The surface that this nanobody covers on its target, an AMP-dependent synthetase/ligase domain-containing protein, consists of a helical stretch and the loops beside it. Nonpolar side chains lie among charged ones, and the loops offer exposed backbone for hydrogen bonding. All structures and binding effects described here are computed, and none has been measured in a laboratory.

Target sequence: MLIGDKRKFLSMLLTLKCACNAETMEPTDELSLEAVEYCQQLGSQATKVSDIIGGKDKEIYRSIQEGIDHVNSRAISNAQRIQKWAVLGRDFSIAGGELGPTMKLRRSVVLEMYHKEIESFYTE

Starting nanobody: QVQLQESGGGLVQAGGSLRLSCAAAGRTSSIVIMGWFRQAPGKEREFVGTMLWLSGETYYADSVKGRFIISRDNAKNTVYLQMNSLKPEDTAVYYCAARARVSSGGIFDIYWGQGTQVTVSS

Predicted structure:
């Protein structure tokens, strides 16, 4: 999710695909099979989101930063550059409230939930 | 850790009203969302509605919009579900849910209550 309305620069919140509890539909800390395979292609042995977040997985964080640098090469002003980003500890879900019943992202929910994290991007 | 206890379920006639309560205990200052889900026999658990804790913003499933109202009592760490104009298809176990911050790294867990049965007779 991209953030930056009326800000000096852009920031981004990222999620990784997780396995879900079949009964409650809530995402778990376990990466999906596809996400594990993607991590392996990048030289990571991570199987859990908690193995990656906070910069613990250098290979995954490097890959994400390279993608962001590529997008930023097209920015014409500082306001268009993604300068801060974080990988979130769980995927977005209906059970978590980030998605509506139709799987659409509810930005107001994410902005309130992650308010502390988002503000930290702009106080450094 | 957040513990949730639902109450107020029961048997009610169609067209009637019922109010559910959900009391939160434990690390309640970490709560960012509270809401309600329901599960009828043989069906998946479905979204009913949520309240964002800071703004008080509510959001409802289309099937209950205009009939159900989420409210709260901050002094008691309690969220309510006022259910009006009840229909037989509202029959389900109703679960309170809370989304609470676990750490400063943007990690949130979902906590569930044990559920309370609501039965709407025709």
């Amino acid at each position: 999710m991209l953030i930056g309305d009326k800000r000096k620069f852009l920031s981004m919140l990222l999620t990784l695909k997780c396995a879900c509890n079949a009964e409650t539909m809530e995402p778990t800390d376990e990466l999906s099979l596809e996400a594990v395979e993607y991590c392996q292609q990048l030289g990571s042995q991570a199987t859990k989101v908690s193995d990656i977040i906070g910069g613990k997985d250098k290979e995954i964080y490097r890959s994400i930063q390279e993608g962001i640098d590529h997008v930023n090469s097209r920015a014409i002003s500082n306001a268009q550059r993604i300068q801060k980003w974080a990988v979130l500890g769980r995927d977005f879900s209906i059970a978590g409230g980030e998605l509506g019943p139709t799987m659409k992202l509810r930005r107001s929910v994410v902005l309130e939930m992650y308010h502390k994290e988002i503000e930290s991007f702009y106080t450094e | 850790q957040v513990q949730l206890q639902e109450s107020g379920g029961g048997l009610v006639q169609a067209g009637g009203s019922l109010r559910l309560s959900c009391a939160a205990a434990g690390r309640t200052s970490s709560i960012v969302i509270m809401g309600w889900f329901r599960q009828a026999p043989g069906k998946e658990r479905e979204f009913v509605g949520t309240m964002l804790w800071l703004s008080g913003e509510t959001y409802y499933a289309d099937s209950v919009k205009g009939r159900f109202i989420i409210s709260r009592d901050n002094a008691k760490n309690t969220v309510y579900l006022q259910m009006n104009s009840l229909k037989p298809e509202d029959t389900a176990v109703y679960y309170c849910a809370a989304r609470a911050r676990v750490s400063s790294g943007g990690i949130f867990d979902i906590y569930w209550g044990q559920g309370t049965q609501v039965t709407v007779s025709s």

Residues are numbered sequentially along each chain, without an antibody numbering scheme. Each variant is compared with the reference, the best design so far, which at first is the starting nanobody.

Once arginine 99 is changed to leucine, binding is expected to decrease sharply. This CDR3 arginine forms a salt bridge with target Glu98, hydrogen-bonds to the Gly96 backbone and rests against Gly96 and Met113. Leucine can supply neither polar interaction, which probably explains the loss, although the variant has no reliable modelled placement. Arg99 stays.

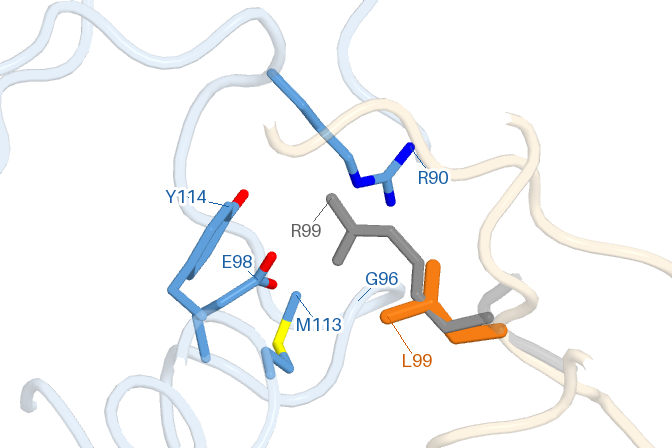
Arginine 99 (gray) to leucine (orange), with target residues including Gly96, Glu98 and Met113 in blue. These views use one predicted model apiece and draw its polar contacts as dashes; the description keeps to bonds found in a majority of the models.

Substituting arginine 101 to glycine is predicted to destabilize the complex greatly. Also in CDR3, this arginine pairs with target Glu117, lies against Lys116 and hydrogen-bonds to the Met113 backbone. The variant's position is uncertain, but glycine has no side chain to continue these contacts and may also loosen the loop. The reference is unchanged.

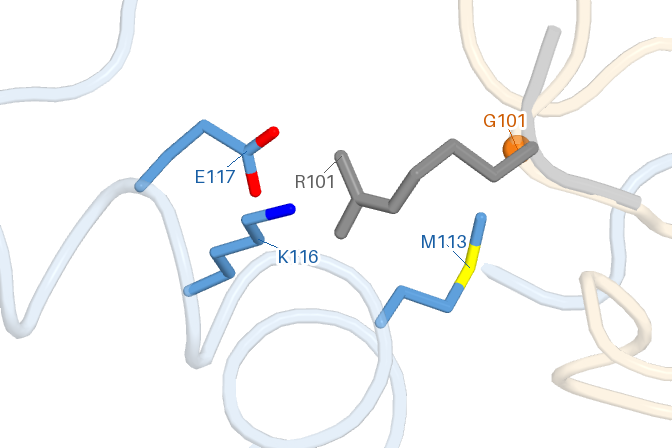
Arginine 101 to glycine, laid onto the earlier design's pose beside target Met113, Lys116 and Glu117.

Modelling phenylalanine 108 to methionine suggests much poorer binding. The CDR3 ring sits against target Met113 and Tyr114, and without it no dependable arrangement emerges. Methionine is also nonpolar, so the ring's flat, rigid shape may matter as well as its hydrophobicity. The substitution is dropped.

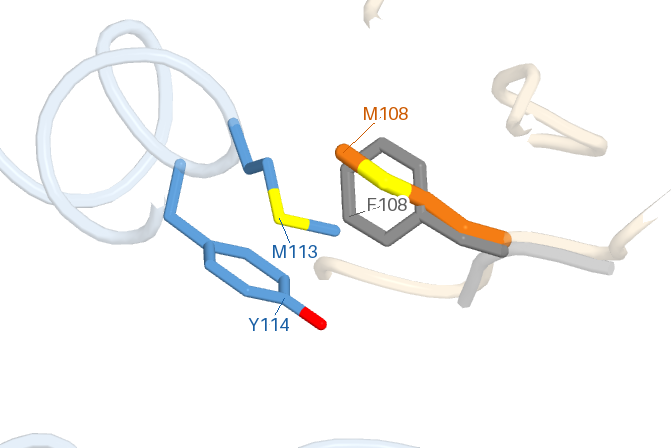
Phenylalanine 108 to methionine, beside target Met113 and Tyr114.

The leucine 52 to isoleucine variant is predicted to be a far weaker binder. In CDR2, Leu52 touches target Val109 and Glu112. Isoleucine has the same volume but branches nearer the backbone, which may spoil the fit against the helix; the modelled complex is too uncertain to confirm this. Leucine is retained.

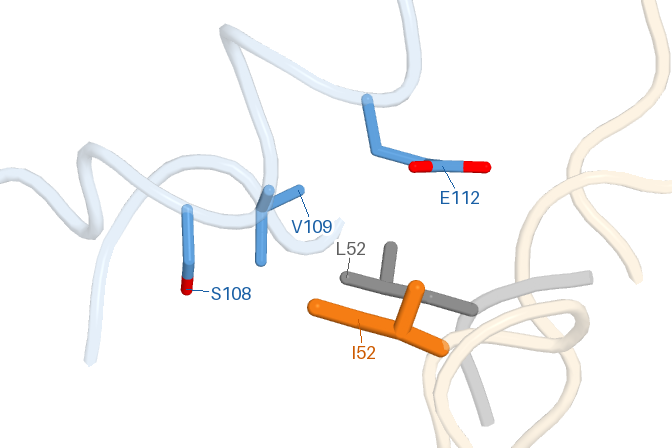
Leucine 52 to isoleucine, with target Ser108, Val109 and Glu112.

With valine 32 changed to leucine, binding is expected to stay about level. Either side chain at this CDR1 position touches target Met113, and the extra carbon finds no new partner. The reference keeps valine.

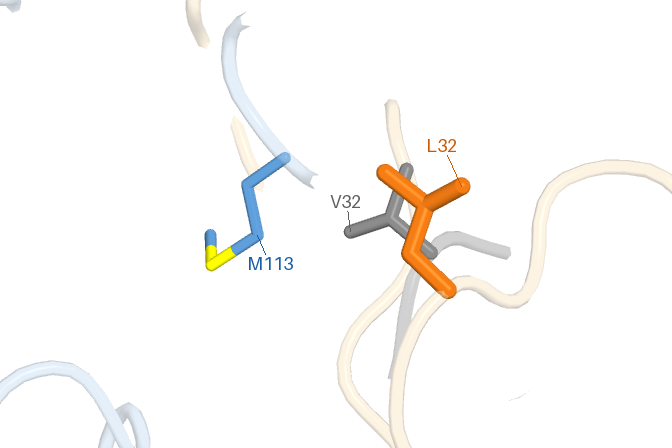
Valine 32 to leucine, next to target Met113.

The computed effect of phenylalanine 108 to leucine is a strongly destabilized complex. The ring's contacts with target Met113 and Tyr114 give way to an ill-defined placement, as with methionine. A second nonpolar replacement faring so poorly strengthens the inference that this patch prefers a broad aromatic face. Phe108 remains in the binder.

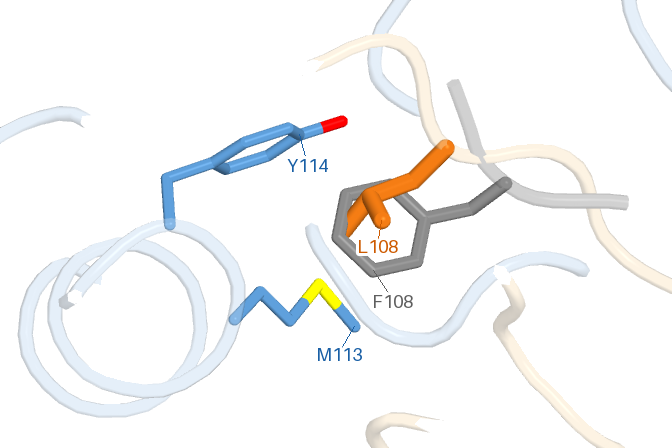
Phenylalanine 108 to leucine, beside target Met113 and Tyr114.

Calculation for glycine 106 to methionine suggests better binding. The CDR3 glycine offers a backbone hydrogen bond to target Glu117. Methionine instead lies against Ala86, Tyr114 and Glu117, while its backbone bonds to that of target Gly89. The gain plausibly comes from spanning the helix and the neighbouring segment. This variant becomes the reference.

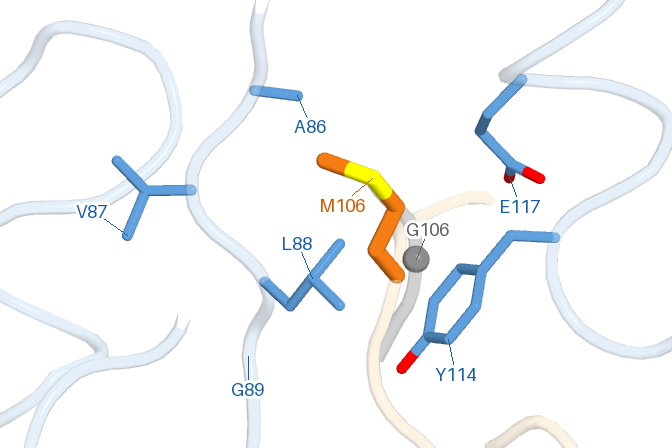
Glycine 106 to methionine, with target Ala86 through Gly89, Tyr114 and Glu117.

Changing isoleucine 33 to proline is predicted to give a much weaker binder. The CDR1 isoleucine leans on target Met113, whereas the variant cannot be placed with confidence. Proline has less reach and no backbone NH, so it may both weaken that contact and disturb the local fold. It is not adopted.

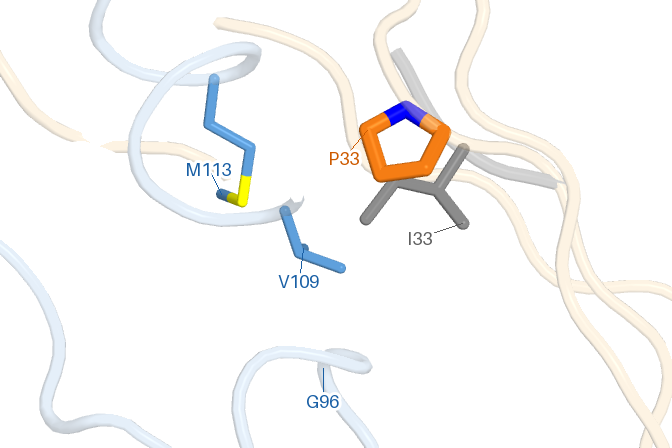
Isoleucine 33 to proline, near target Gly96, Val109 and Met113.

When methionine 106 is changed to proline, binding is expected to increase. Proline keeps the contacts with target Tyr114 and Glu117 and the backbone bond to Gly89, and trades Ala86 for Leu88. Nearby, the backbone of binder Ser104 gains a hydrogen bond to target Lys116. Here the constrained ring may hold CDR3 in a shape that suits the surface. The Pro106 variant is the new reference.

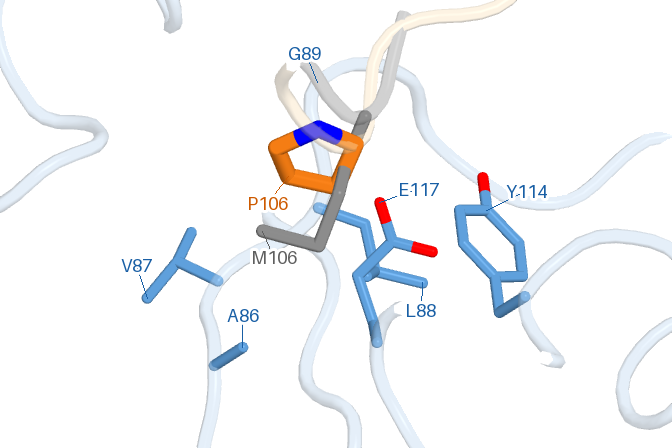
Methionine 106 to proline, with target Ala86 through Gly89, Tyr114 and Glu117.

Threonine 50 to aspartate leaves the predicted stability of the complex essentially unchanged. A hydrogen bond from this CDR2 position to target Arg106 becomes a salt bridge, and binder Val32 regains a contact with target Met113 that is marginal in the reference. The cost of stripping water from a carboxylate may cancel the benefit of pairing charges. Threonine stays.

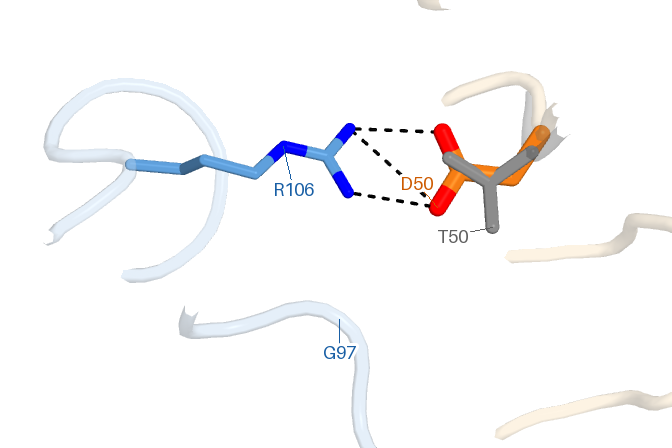
Threonine 50 to aspartate, near target Gly97 and Arg106.

Modelling leucine 52 to glutamine together with isoleucine 110 to lysine suggests far poorer binding. Glutamine still touches target Val109 and adds hydrogen bonds to Ser108 and Glu112. In CDR3, isoleucine lies against target Glu26, Ala95 and Gly96, while lysine keeps Glu26 and bonds to the Ala95 backbone. The nanobody shifts, however: its Ile33 and Arg99 leave target Met113, and its Ser104 loses the bond to target Lys116. The new polar contacts apparently cannot repay the lost fit, though neither substitution can be blamed alone. Both are discarded.

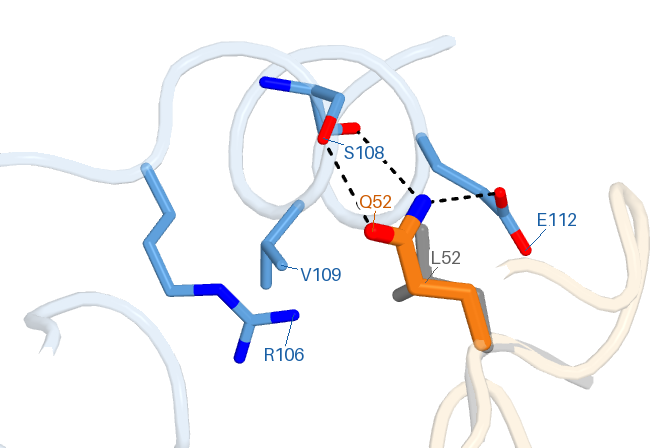
Leucine 52 to glutamine, with target Arg106, Ser108, Val109 and Glu112.

The tryptophan 53 to glycine variant is computed to be a much weaker binder. Both residues hydrogen-bond to target Glu112 through the backbone, so the contacts do not explain the result. Tryptophan may support the conformation of CDR2, and it is kept.

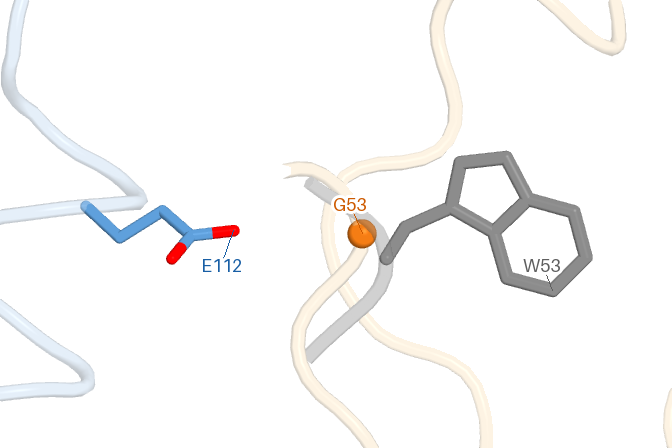
Tryptophan 53 to glycine, beside target Glu112.

Once isoleucine 110 is changed to serine, binding is expected to fall steeply. Close contact with target Glu26, Ala95 and Gly96 shrinks to a hydrogen bond with Glu26. Elsewhere, binder Phe47 and Tyr59 leave target Pro101, and binder Thr50 loses target Arg106. New contacts from Tyr59 to target Ser108 and Val109, and from binder Arg101 to target Lys116, do not compensate. Nonpolar bulk at position 110 seems to help seat the whole nanobody, and the reference stands.

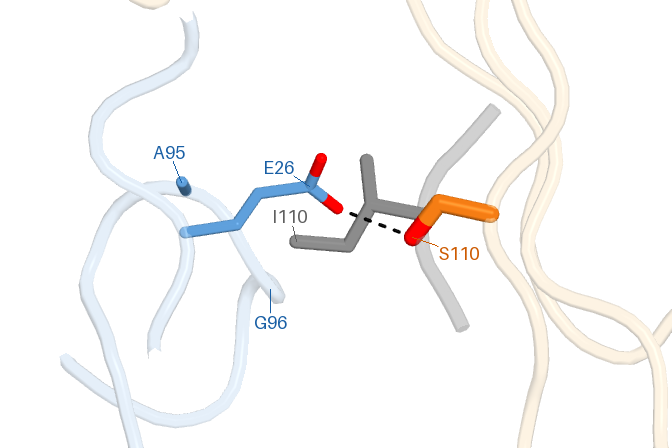
Isoleucine 110 to serine, with target Glu26, Ala95 and Gly96.

Glutamate 57 to histidine, combined with phenylalanine 108 to tyrosine, is predicted to destabilize the complex severely. In CDR2, histidine loses glutamate's hydrogen bond to target Ser108 and finds no lasting partner. Tyrosine preserves the ring contacts and bonds to target Glu117 and the Met113 backbone, but binder Arg101 loses its own bond to that backbone, perhaps through competition. Binder Thr50 also releases target Arg106, and binder Tyr59 moves from target Pro101 to Ser108 and Val109. Either substitution could be responsible, and neither is carried forward.

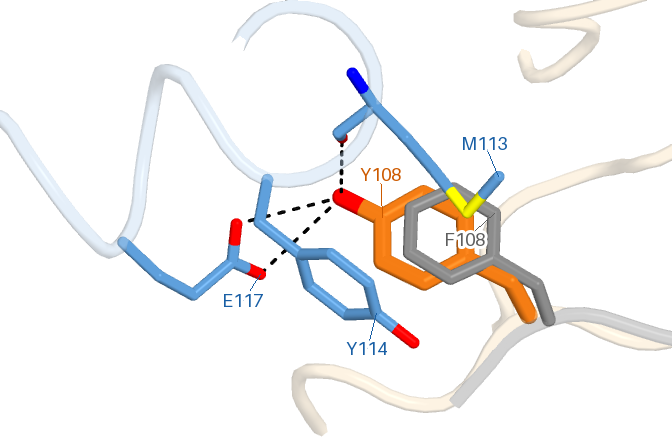
Phenylalanine 108 to tyrosine, with target Met113, Tyr114 and Glu117.

Calculation for serine 55 to arginine with phenylalanine 108 to methionine suggests much poorer binding. The CDR2 serine holds target Glu112 through both backbone and hydroxyl. Arginine could in principle pair with that glutamate, but no trustworthy structure results. Methionine at 108 is already very unfavorable alone in the starting design, so little can be inferred about the arginine. The pair is set aside.

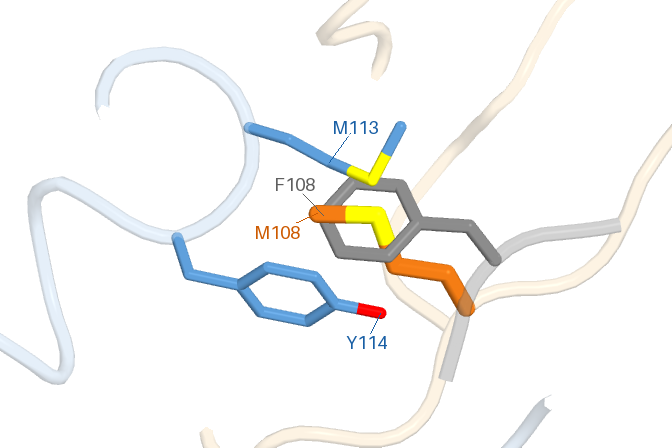
Phenylalanine 108 to methionine in the paired variant, beside target Met113 and Tyr114.

The variant joining valine 32 to alanine with isoleucine 33 to leucine is predicted to be a stronger binder. Valine only grazes target Glu112 and Met113 in the reference, whereas alanine settles against Met113; leucine keeps isoleucine's contact with Met113 and also reaches Val109. Binder Phe47, Leu52 and Tyr59 gain contacts with target Arg106, Ser108 and Val109, respectively, while binder Thr50 loses its bond to Arg106 and Tyr59 leaves target Pro101. The pair may let CDR1 fit the helix more closely, though their shares cannot be separated. Both are carried forward.

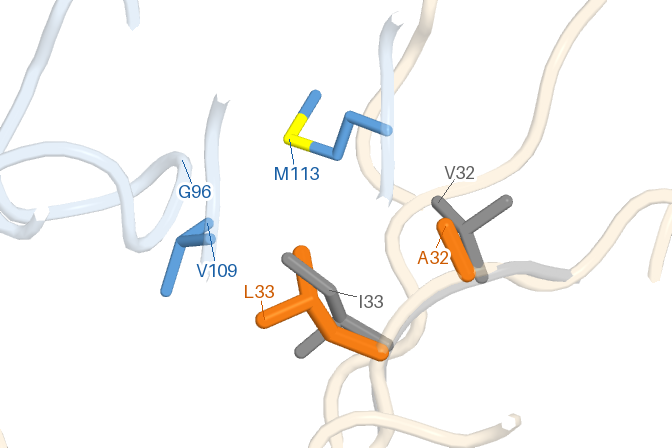
Valine 32 to alanine and isoleucine 33 to leucine, with target Gly96, Val109 and Met113.

This last variant is the best design overall. With Ala32, Leu33 and Pro106, it is predicted to bind far better than the starting nanobody.

Final sequence: QVQLQESGGGLVQAGGSLRLSCAAAGRTSSIALMGWFRQAPGKEREFVGTMLWLSGETYYADSVKGRFIISRDNAKNTVYLQMNSLKPEDTAVYYCAARARVSSGPIFDIYWGQGTQVTVSS

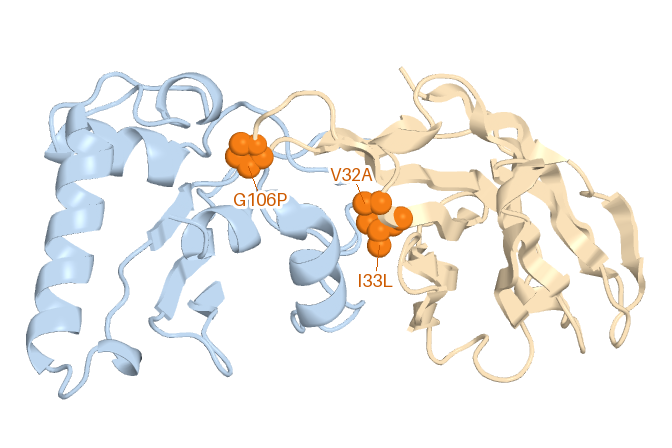
The final complex, with the target pale blue, the binder pale orange and the side chains that differ from the start as orange spheres.

The predictions favor a closely fitted nonpolar cover over target Val109, Met113 and Tyr114. The binder supplies it with Ala32 and Leu33 as a pair, leucine at 52 and phenylalanine at 108. Proline at 106, preferred to methionine and glycine, extends the cover to target Leu88 and Gly89, and isoleucine at 110 provides bulk against target Ala95 and Gly96.

Around this centre, the favored design matches the target's polar groups. Binder Arg99 and Arg101 pair with target Glu98 and Glu117, binder Asp109 pairs with target Arg90, and the CDR2 backbone from Trp53 to Ser55 holds target Glu112. The predictions argue against removing either arginine, replacing the ring at 108 with an aliphatic chain, moving the branch at 52, or placing proline at 33 or glycine at 53. They also discourage trading a well-fitted nonpolar contact for extra hydrogen bonds.